The target was hydrogenase maturation protease.

Target sequence: MKKRVREGKIVILGVGNLLLGDEGVGVHLIQKLREMEIGEGIELVDGGTSLLDFIPQREDVSKLIIVDAIKLGGKPGTTYKICVDSSLLKGAKGMTSLHQLGVVETLAIAQKMGKLPPTIIIGIEPKEIGYGLKLSSEVERKMGKMVNLILGEVKDKRN

Starting binder sequence: MSAAWYPAAAYRRRGGGYVEVEIDDGFIILSLEEAFELYSLYPELEEEEEDDDEDEEAAERLRRRMREVYERAARRTREEMERERRRR

In silico complex, binder last:
Amino acid sequence: MKKRVREGKIVILGVGNLLLGDEGVGVHLIQKLREMEIGEGIELVDGGTSLLDFIPQREDVSKLIIVDAIKLGGKPGTTYKICVDSSLLKGAKGMTSLHQLGVVETLAIAQKMGKLPPTIIIGIEPKEIGYGLKLSSEVERKMGKMVNLILGEVKDKRN
Amino acid sequence: MSAAWYPAAAYRRRGGGYVEVEIDDGFIILSLEEAFELYSLYPELEEEEEDDDEDEEAAERLRRRMREVYERAARRTREEMERERRRR
Repeated sequence: MKKRVREGKIVILGVGNLLLGDEGVGVHLIQKLREMEIGEGIELVDGGTSLLDFIPQREDVSKLIIVDAIKLGGKPGTTYKICVDSSLLKGAKGMTSLHQLGVVETLAIAQKMGKLPPTIIIGIEPKEIGYGLKLSSEVERKMGKMVNLILGEVKDKRN
Repeated sequence: MSAAWYPAAAYRRRGGGYVEVEIDDGFIILSLEEAFELYSLYPELEEEEEDDDEDEEAAERLRRRMREVYERAARRTREEMERERRRR
């Protein structure tokens, strides 16, 4: 009798621009996670500003966690978890527009190009977007919470 | 934020996409359509706030529209949480 199939890799993909204040939060989180011991089977990817180029198309990836600054009108430092199901991504063919949340639009394109793993987006509302290498205090205070949200998704094997 | 944040959010995920939004004592659930509406309004608000000919009334109308989306979603979320708390 065959044992349970090996779990695939979990990819954590940070997106953003380190030169533009809070827009760099996704990349800052990747750098922070690299300093931690976060377990086996986890791949940390600094996607910079090129999200589409770094979305994995590999069959050995069981989950994709994208981390980004997301503007949904919450107070600076508000965190978001965006749960996108595969029917929504396929339904992008039936939707009249692909200019929804920019990350979701990019995921729809990636799904058309190949196999997209189950994906969760963890976002944080920025305060300051402009030239600068530092996160705002509002975003910086939430870095620990963001790490906890990310690691919670690492342990959650649901699609 | 505590474990209550995660468990309450989990049992609301039945189908389709959604967004969980952090608030002080819990979360608000947005549909993806609501998230799309907010996302499409944000660039318009930024343009009004950055324009040298800034129109404060237009910016305030956009802020009000965004607030209305959140208020509607918050009412729905609160009603759903109350209903689930009473379910036996």

No experiment stands behind the structures or binding outcomes described here; all are computed predictions.

## Round 1: L32Q

Carrying L32Q, the binder was predicted to bind less well than the starting design, which served as the first baseline. L32, in the binder's second helix, had rested against target L88. Glutamine kept that contact, reached target S87 and added a hydrogen bond to the backbone of L88. Elsewhere, binder P43 replaced binder Y39 against target Q100.

A polar amide must give up water to enter an interface, and beside a leucine the new hydrogen bond may not have repaid that cost. The mutation was discarded.

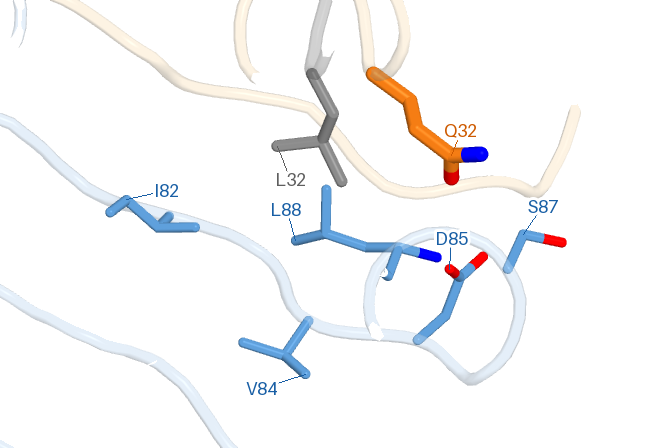
Binder mutation L32Q, with the old side chain in gray, the new one in orange, and target I82, V84, D85, S87 and L88 in blue. Here and below, any dashes link polar atoms that lie close in one sampled model; the text counts only contacts that most of the models share.

## Round 2: E46N

The E46N mutation gave a binder predicted to be on par with the baseline. E46, in the binder's second helix, had lain against target K71 and formed a salt bridge with it. The shorter, neutral asparagine only grazed that lysine. This suggested that the salt bridge was dispensable, at least with a polar replacement. With nothing gained, E46 stayed.

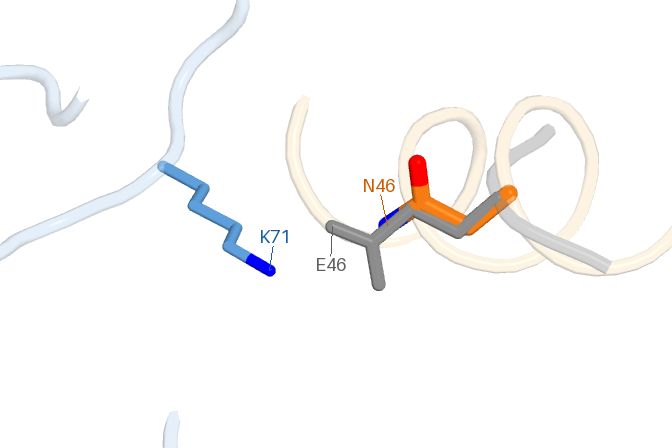
Binder mutation E46N beside target K71.

## Round 3: V21K and Y42H

The variant with V21K and Y42H behaved in the prediction as a weaker binder than the baseline. V21, on the binder's first strand, had leaned on target Y80; lysine retained that contact and also reached target T78. In the second helix, histidine reproduced the contacts of binder Y42, lying against target K71 and G73 and hydrogen bonding to target E125. Binder L38, however, lost its contact with target L72.

Valine favors strands and suits an aromatic neighbor, while histidine offers less surface than tyrosine, so either mutation could have been costly. Their effects could not be separated, and neither was kept.

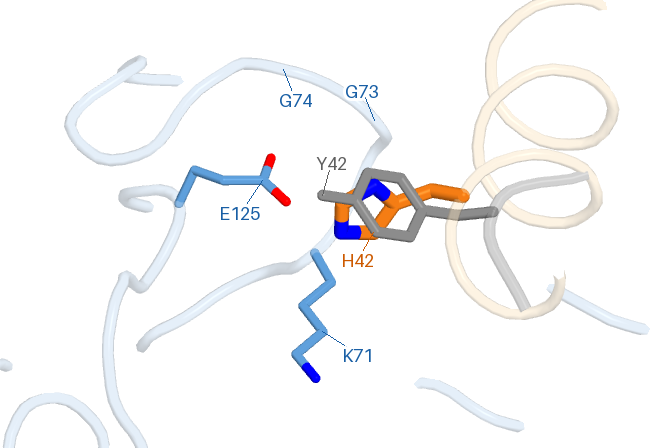
Binder mutation Y42H, with the old binder laid onto the new pose, near target K71, G73, G74 and E125.

## Round 4: Y70L

Following Y70L, predicted affinity fell far below that of the baseline. Y70, in the binder's third helix, had both pressed against L72 in a target loop and hydrogen bonded to its backbone. The leucine variant could not be placed reliably on the target, leaving its contacts unknown. Leucine lacks the reach, ring and hydroxyl of tyrosine, any of which may have been needed to hold this loop. Y70 was retained.

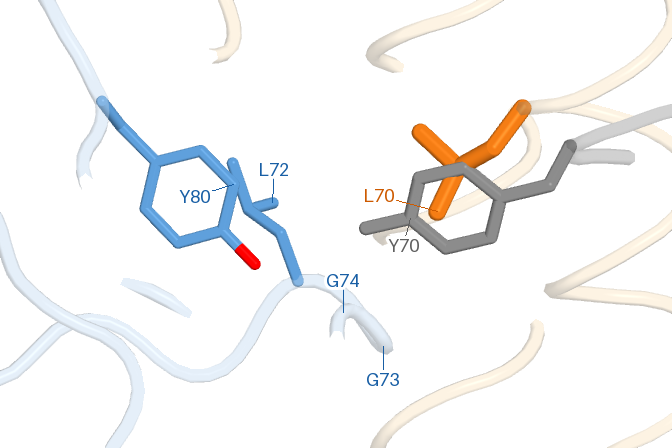
Binder mutation Y70L with target L72, G73, G74 and Y80.

## Round 5: G17Y and Y18L

Set against the baseline, the computed affinity of the variant with G17Y and Y18L came out far behind. Binder G17, in the loop before the first strand, had only brushed target C83 and D85. Binder Y18 had paired with the target strand through a backbone hydrogen bond to C83 and also rested against that residue. No trustworthy bound arrangement emerged for the variant.

Glycine permits backbone angles that tyrosine adopts poorly, so G17Y may have distorted the entry to the strand. Equally, Y18L may have removed useful aromatic packing. Neither could be singled out, and both were dropped.

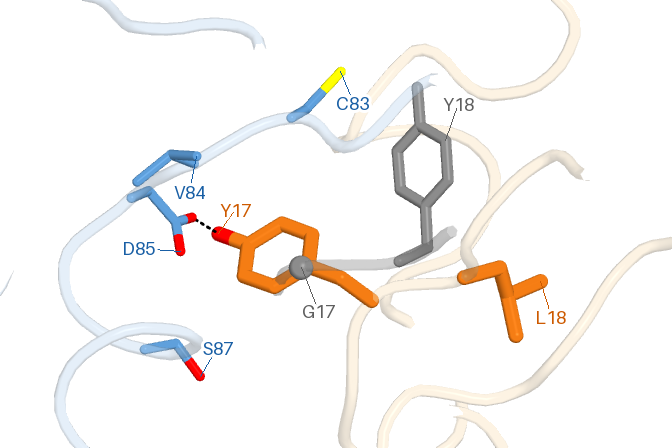
Binder mutations G17Y and Y18L with target C83, V84, D85 and S87.

## Round 6: Y39F

Carrying Y39F, the binder was severely impaired in predicted binding relative to the baseline. Y39, in the binder's second helix, had sat against target Q100 and L101. Phenylalanine lacks only the hydroxyl, yet the variant's position on the target became uncertain. No hydrogen bond to the target had been evident for that hydroxyl, so the contacts did not explain so large a loss. The mutation was rejected.

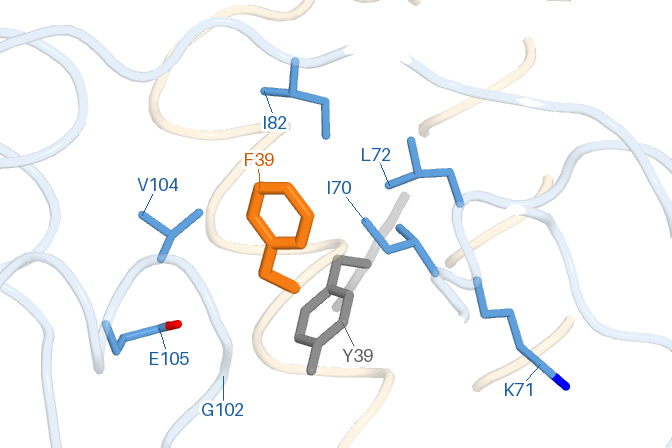
Binder mutation Y39F among target I70, K71, L72, I82, G102, V104 and E105.

## Round 7: P43A

The P43A mutation gave a binder predicted to be tighter than the baseline. P43, in the binder's second helix, had made no lasting contact with the target, and alanine only skimmed target H99. One helical turn away, however, binder Y39 gained a contact with H99.

Proline lacks the backbone NH used in helical hydrogen bonds, whereas alanine strongly favors helices. The benefit therefore plausibly came from a more regular helix that presented neighboring side chains better. The P43A variant became the baseline.

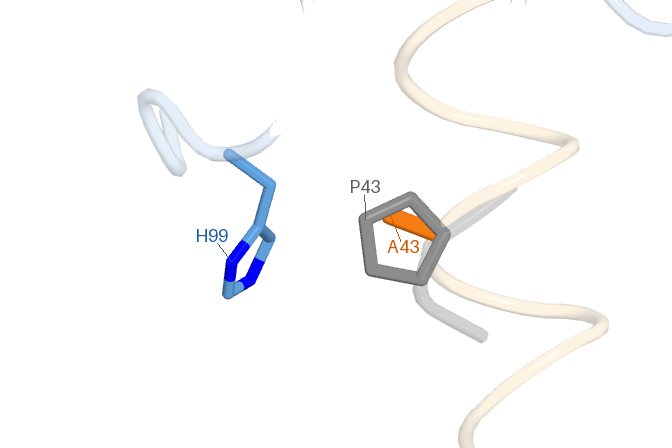
Binder mutation P43A beside target H99.

## Round 8: E46M

Variant E46M behaved in the prediction as a poorer binder than the new baseline. The salt bridge and packing between binder E46 and target K71 disappeared, and methionine found no stable partner on the target.

Loss of the salt bridge alone was an unlikely explanation, because asparagine had also given it up without penalty, albeit before P43A. A reading that fit both rounds was that this position beside a lysine preferred a polar side chain to a hydrophobic one. E46 stayed.

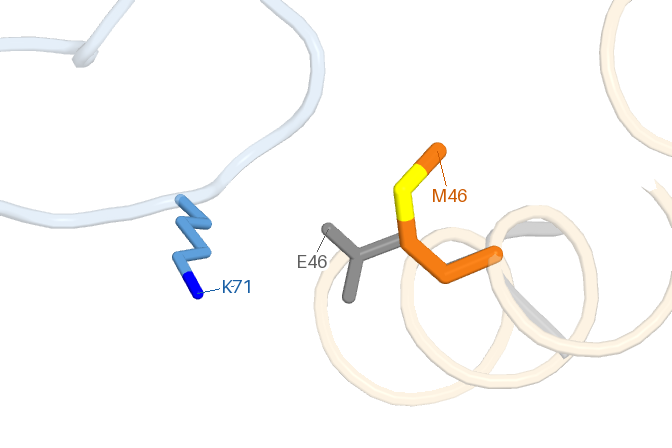
Binder mutation E46M beside target K71.

## Round 9: S2A and W5Y

Following S2A and W5Y, predicted affinity held at the baseline level. Both positions lay in the binder's N-terminal loop, and neither engaged the target consistently before or after mutation. Elsewhere, binder F36 gained contacts with target S97 and L98, while binder Y39 lost target H99. These indirect shifts brought no net advantage, and the mutations were not carried forward.

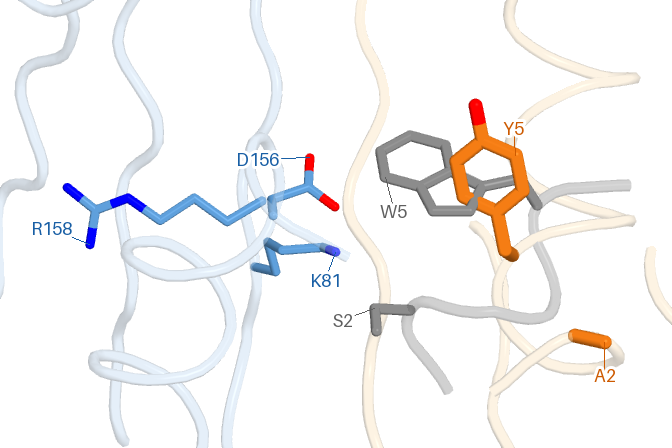
Binder mutations W5Y and S2A with target K81, D156 and R158.

## Round 10: L32I

The computed affinity of the L32I variant came out even with the baseline. In that baseline, binder L32 touched both V84 and L88 of the target. Isoleucine kept only L88, while binder F36 picked up target L98.

Taken with the glutamine result, this suggested that hydrophobic character mattered more at binder position 32 than the exact branching of the side chain. L32 was retained.

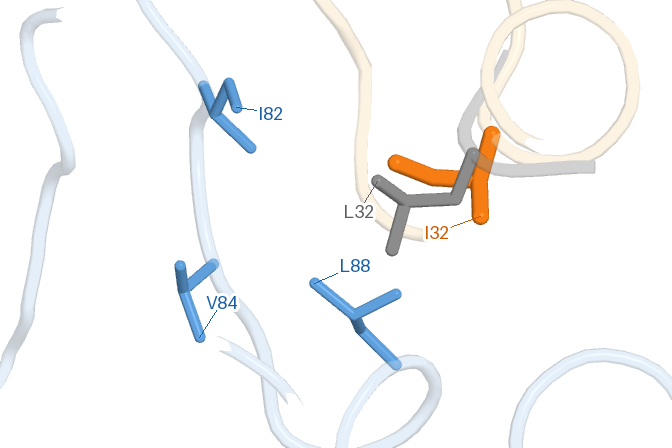
Binder mutation L32I with target I82, V84 and L88.

## Round 11: Y39A

Carrying Y39A, the binder was improved in predicted binding over the baseline. Binder Y39 had lain against target H99, Q100 and L101. Alanine kept only Q100, and binder F36 gained a contact with target L98.

A small side chain may have let the second helix settle more comfortably against the target. The F36 contact was not a sufficient explanation, since it had appeared in rounds 9 and 10 without benefit. Nor did size alone explain why phenylalanine had fared so much worse than tyrosine, although that comparison was made with P43 still present. Y39A joined P43A in the baseline.

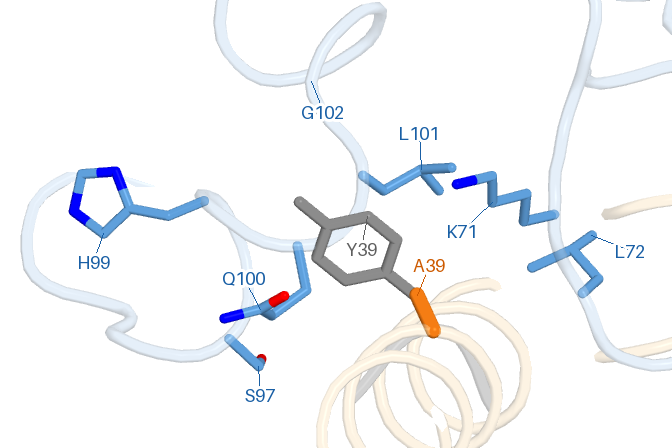
Binder mutation Y39A among target K71, L72, S97, H99, Q100, L101 and G102.

## Round 12: G16L and I23D

Together, G16L and I23D gave a binder expected to be tighter than the baseline. The backbone of binder loop residue G16 had hydrogen bonded to target D85; leucine lost that bond and made only glancing contact. On the binder's first strand, I23 had lacked a regular partner, whereas aspartate rested against target T78.

Its neighbors also gained interactions. Binder E22 added a backbone hydrogen bond to target T79, and binder D24 and D25 formed salt bridges with target K142 and K75, respectively. This end of the strand apparently sat better against a lysine-rich surface, but neither mutation was tested alone, so neither could take the credit. Both entered the baseline.

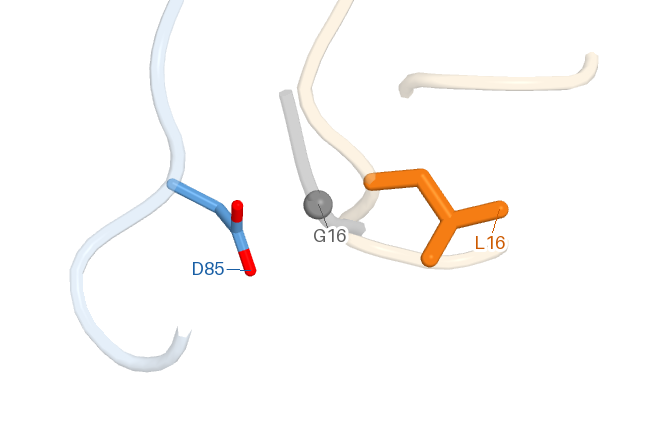
Binder mutation G16L beside target D85.

## Round 13: R63E

Variant R63E behaved in the prediction as a binder equivalent to the baseline. Neither arginine nor glutamate at this position in the binder's third helix held a contact with the target, which probably explained why even a charge reversal made little difference. The mutation was not kept.

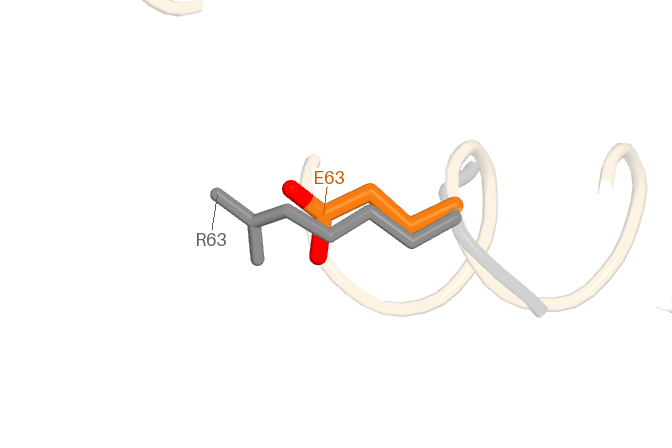
Binder mutation R63E, with no target residue close enough to be drawn.

## Round 14: A9D

Following A9D, modelled affinity was maintained relative to the baseline. Position 9, in the binder's first helix, had no persistent target contact with either side chain. Binder R12 came close to target K81, a potentially repulsive pairing of positive charges, but no net penalty was apparent. A9 stayed.

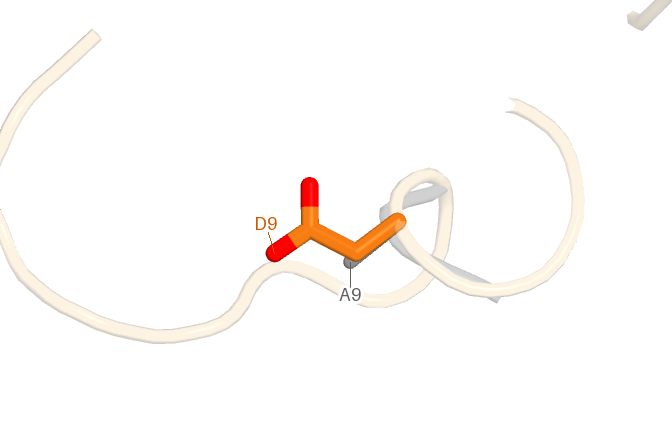
Binder mutation A9D, with no target residue near enough to show.

## Round 15: A58E

Set against the baseline, the predicted affinity of the A58E variant came out level. Alanine in the binder's third helix had not engaged the target, and neither did glutamate. The added charge presumably lay too far away to pair with the target's lysines, and the mutation was left out.

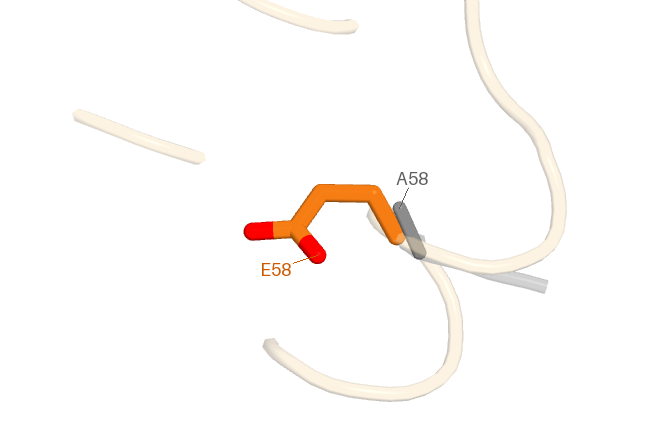
Binder mutation A58E, with no target residue within drawing range.

## Round 16: E79R

Carrying E79R, the binder was essentially unchanged from the baseline in predicted binding. This position in the binder's third helix had no sustained target contact before or after. Binder G17 gained a backbone hydrogen bond to target D85, without evident benefit. The mutation was not adopted.

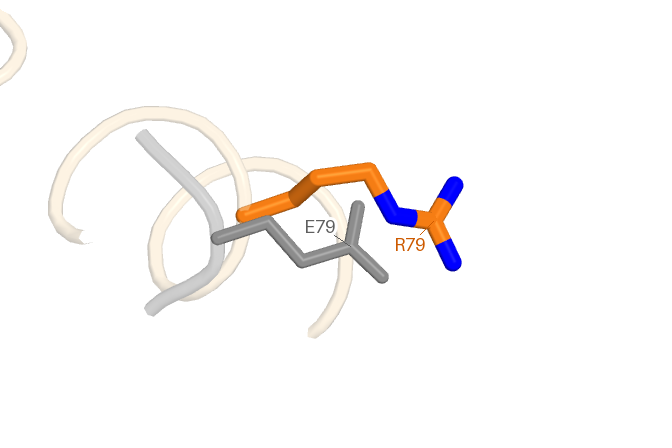
Binder mutation E79R, with no target residue close enough to appear.

## The final design and what the target favored

The best design overall was the baseline from round 12, carrying G16L, I23D, Y39A and P43A. It was predicted to bind far better than the starting design, and its interface was modelled with confidence.

Final binder sequence: MSAAWYPAAAYRRRGLGYVEVEDDDGFIILSLEEAFELASLYAELEEEEEDDDEDEEAAERLRRRMREVYERAARRTREEMERERRRR

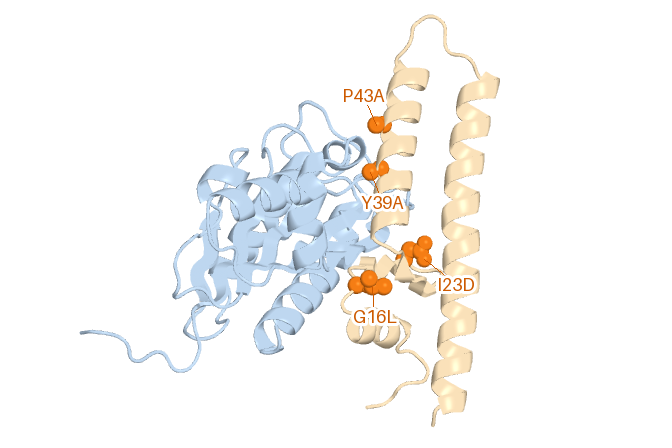
The whole final complex, with the target in pale blue, the binder in pale orange and the side chains that differ from the start as orange spheres.

The predictions favored a binder strand paired along the target's strand, with backbone hydrogen bonds from binder Y18, E20 and E22 to target C83, K81 and T79. Hydrophobic binder V19 and V21 covered target Y80, with V19 also reaching target I82. Acidic side chains complemented the surrounding lysines: binder E20, E22, D24 and D25 paired with target K81, K145, K142 and K75, respectively.

In the binder's second helix, the predictions favored leucine or isoleucine at 32, alanine at 39 and 43, and a polar residue at 46, near target K71. Binder F36, never itself mutated, filled a largely hydrophobic target patch that included L88, M95, L98, L101 and V104. The target loop from K71 to G73 was held by binder A35, L38 and Y42, together with Y70 from the third helix, where tyrosine supplied both packing and a hydrogen bond.

The changes to avoid in the binder, on these predictions, were glutamine at 32, phenylalanine at 39, proline at 43, methionine at 46 and leucine at 70, along with the pairs G17Y with Y18L and V21K with Y42H. Changing charges away from the interface offered no predicted gain.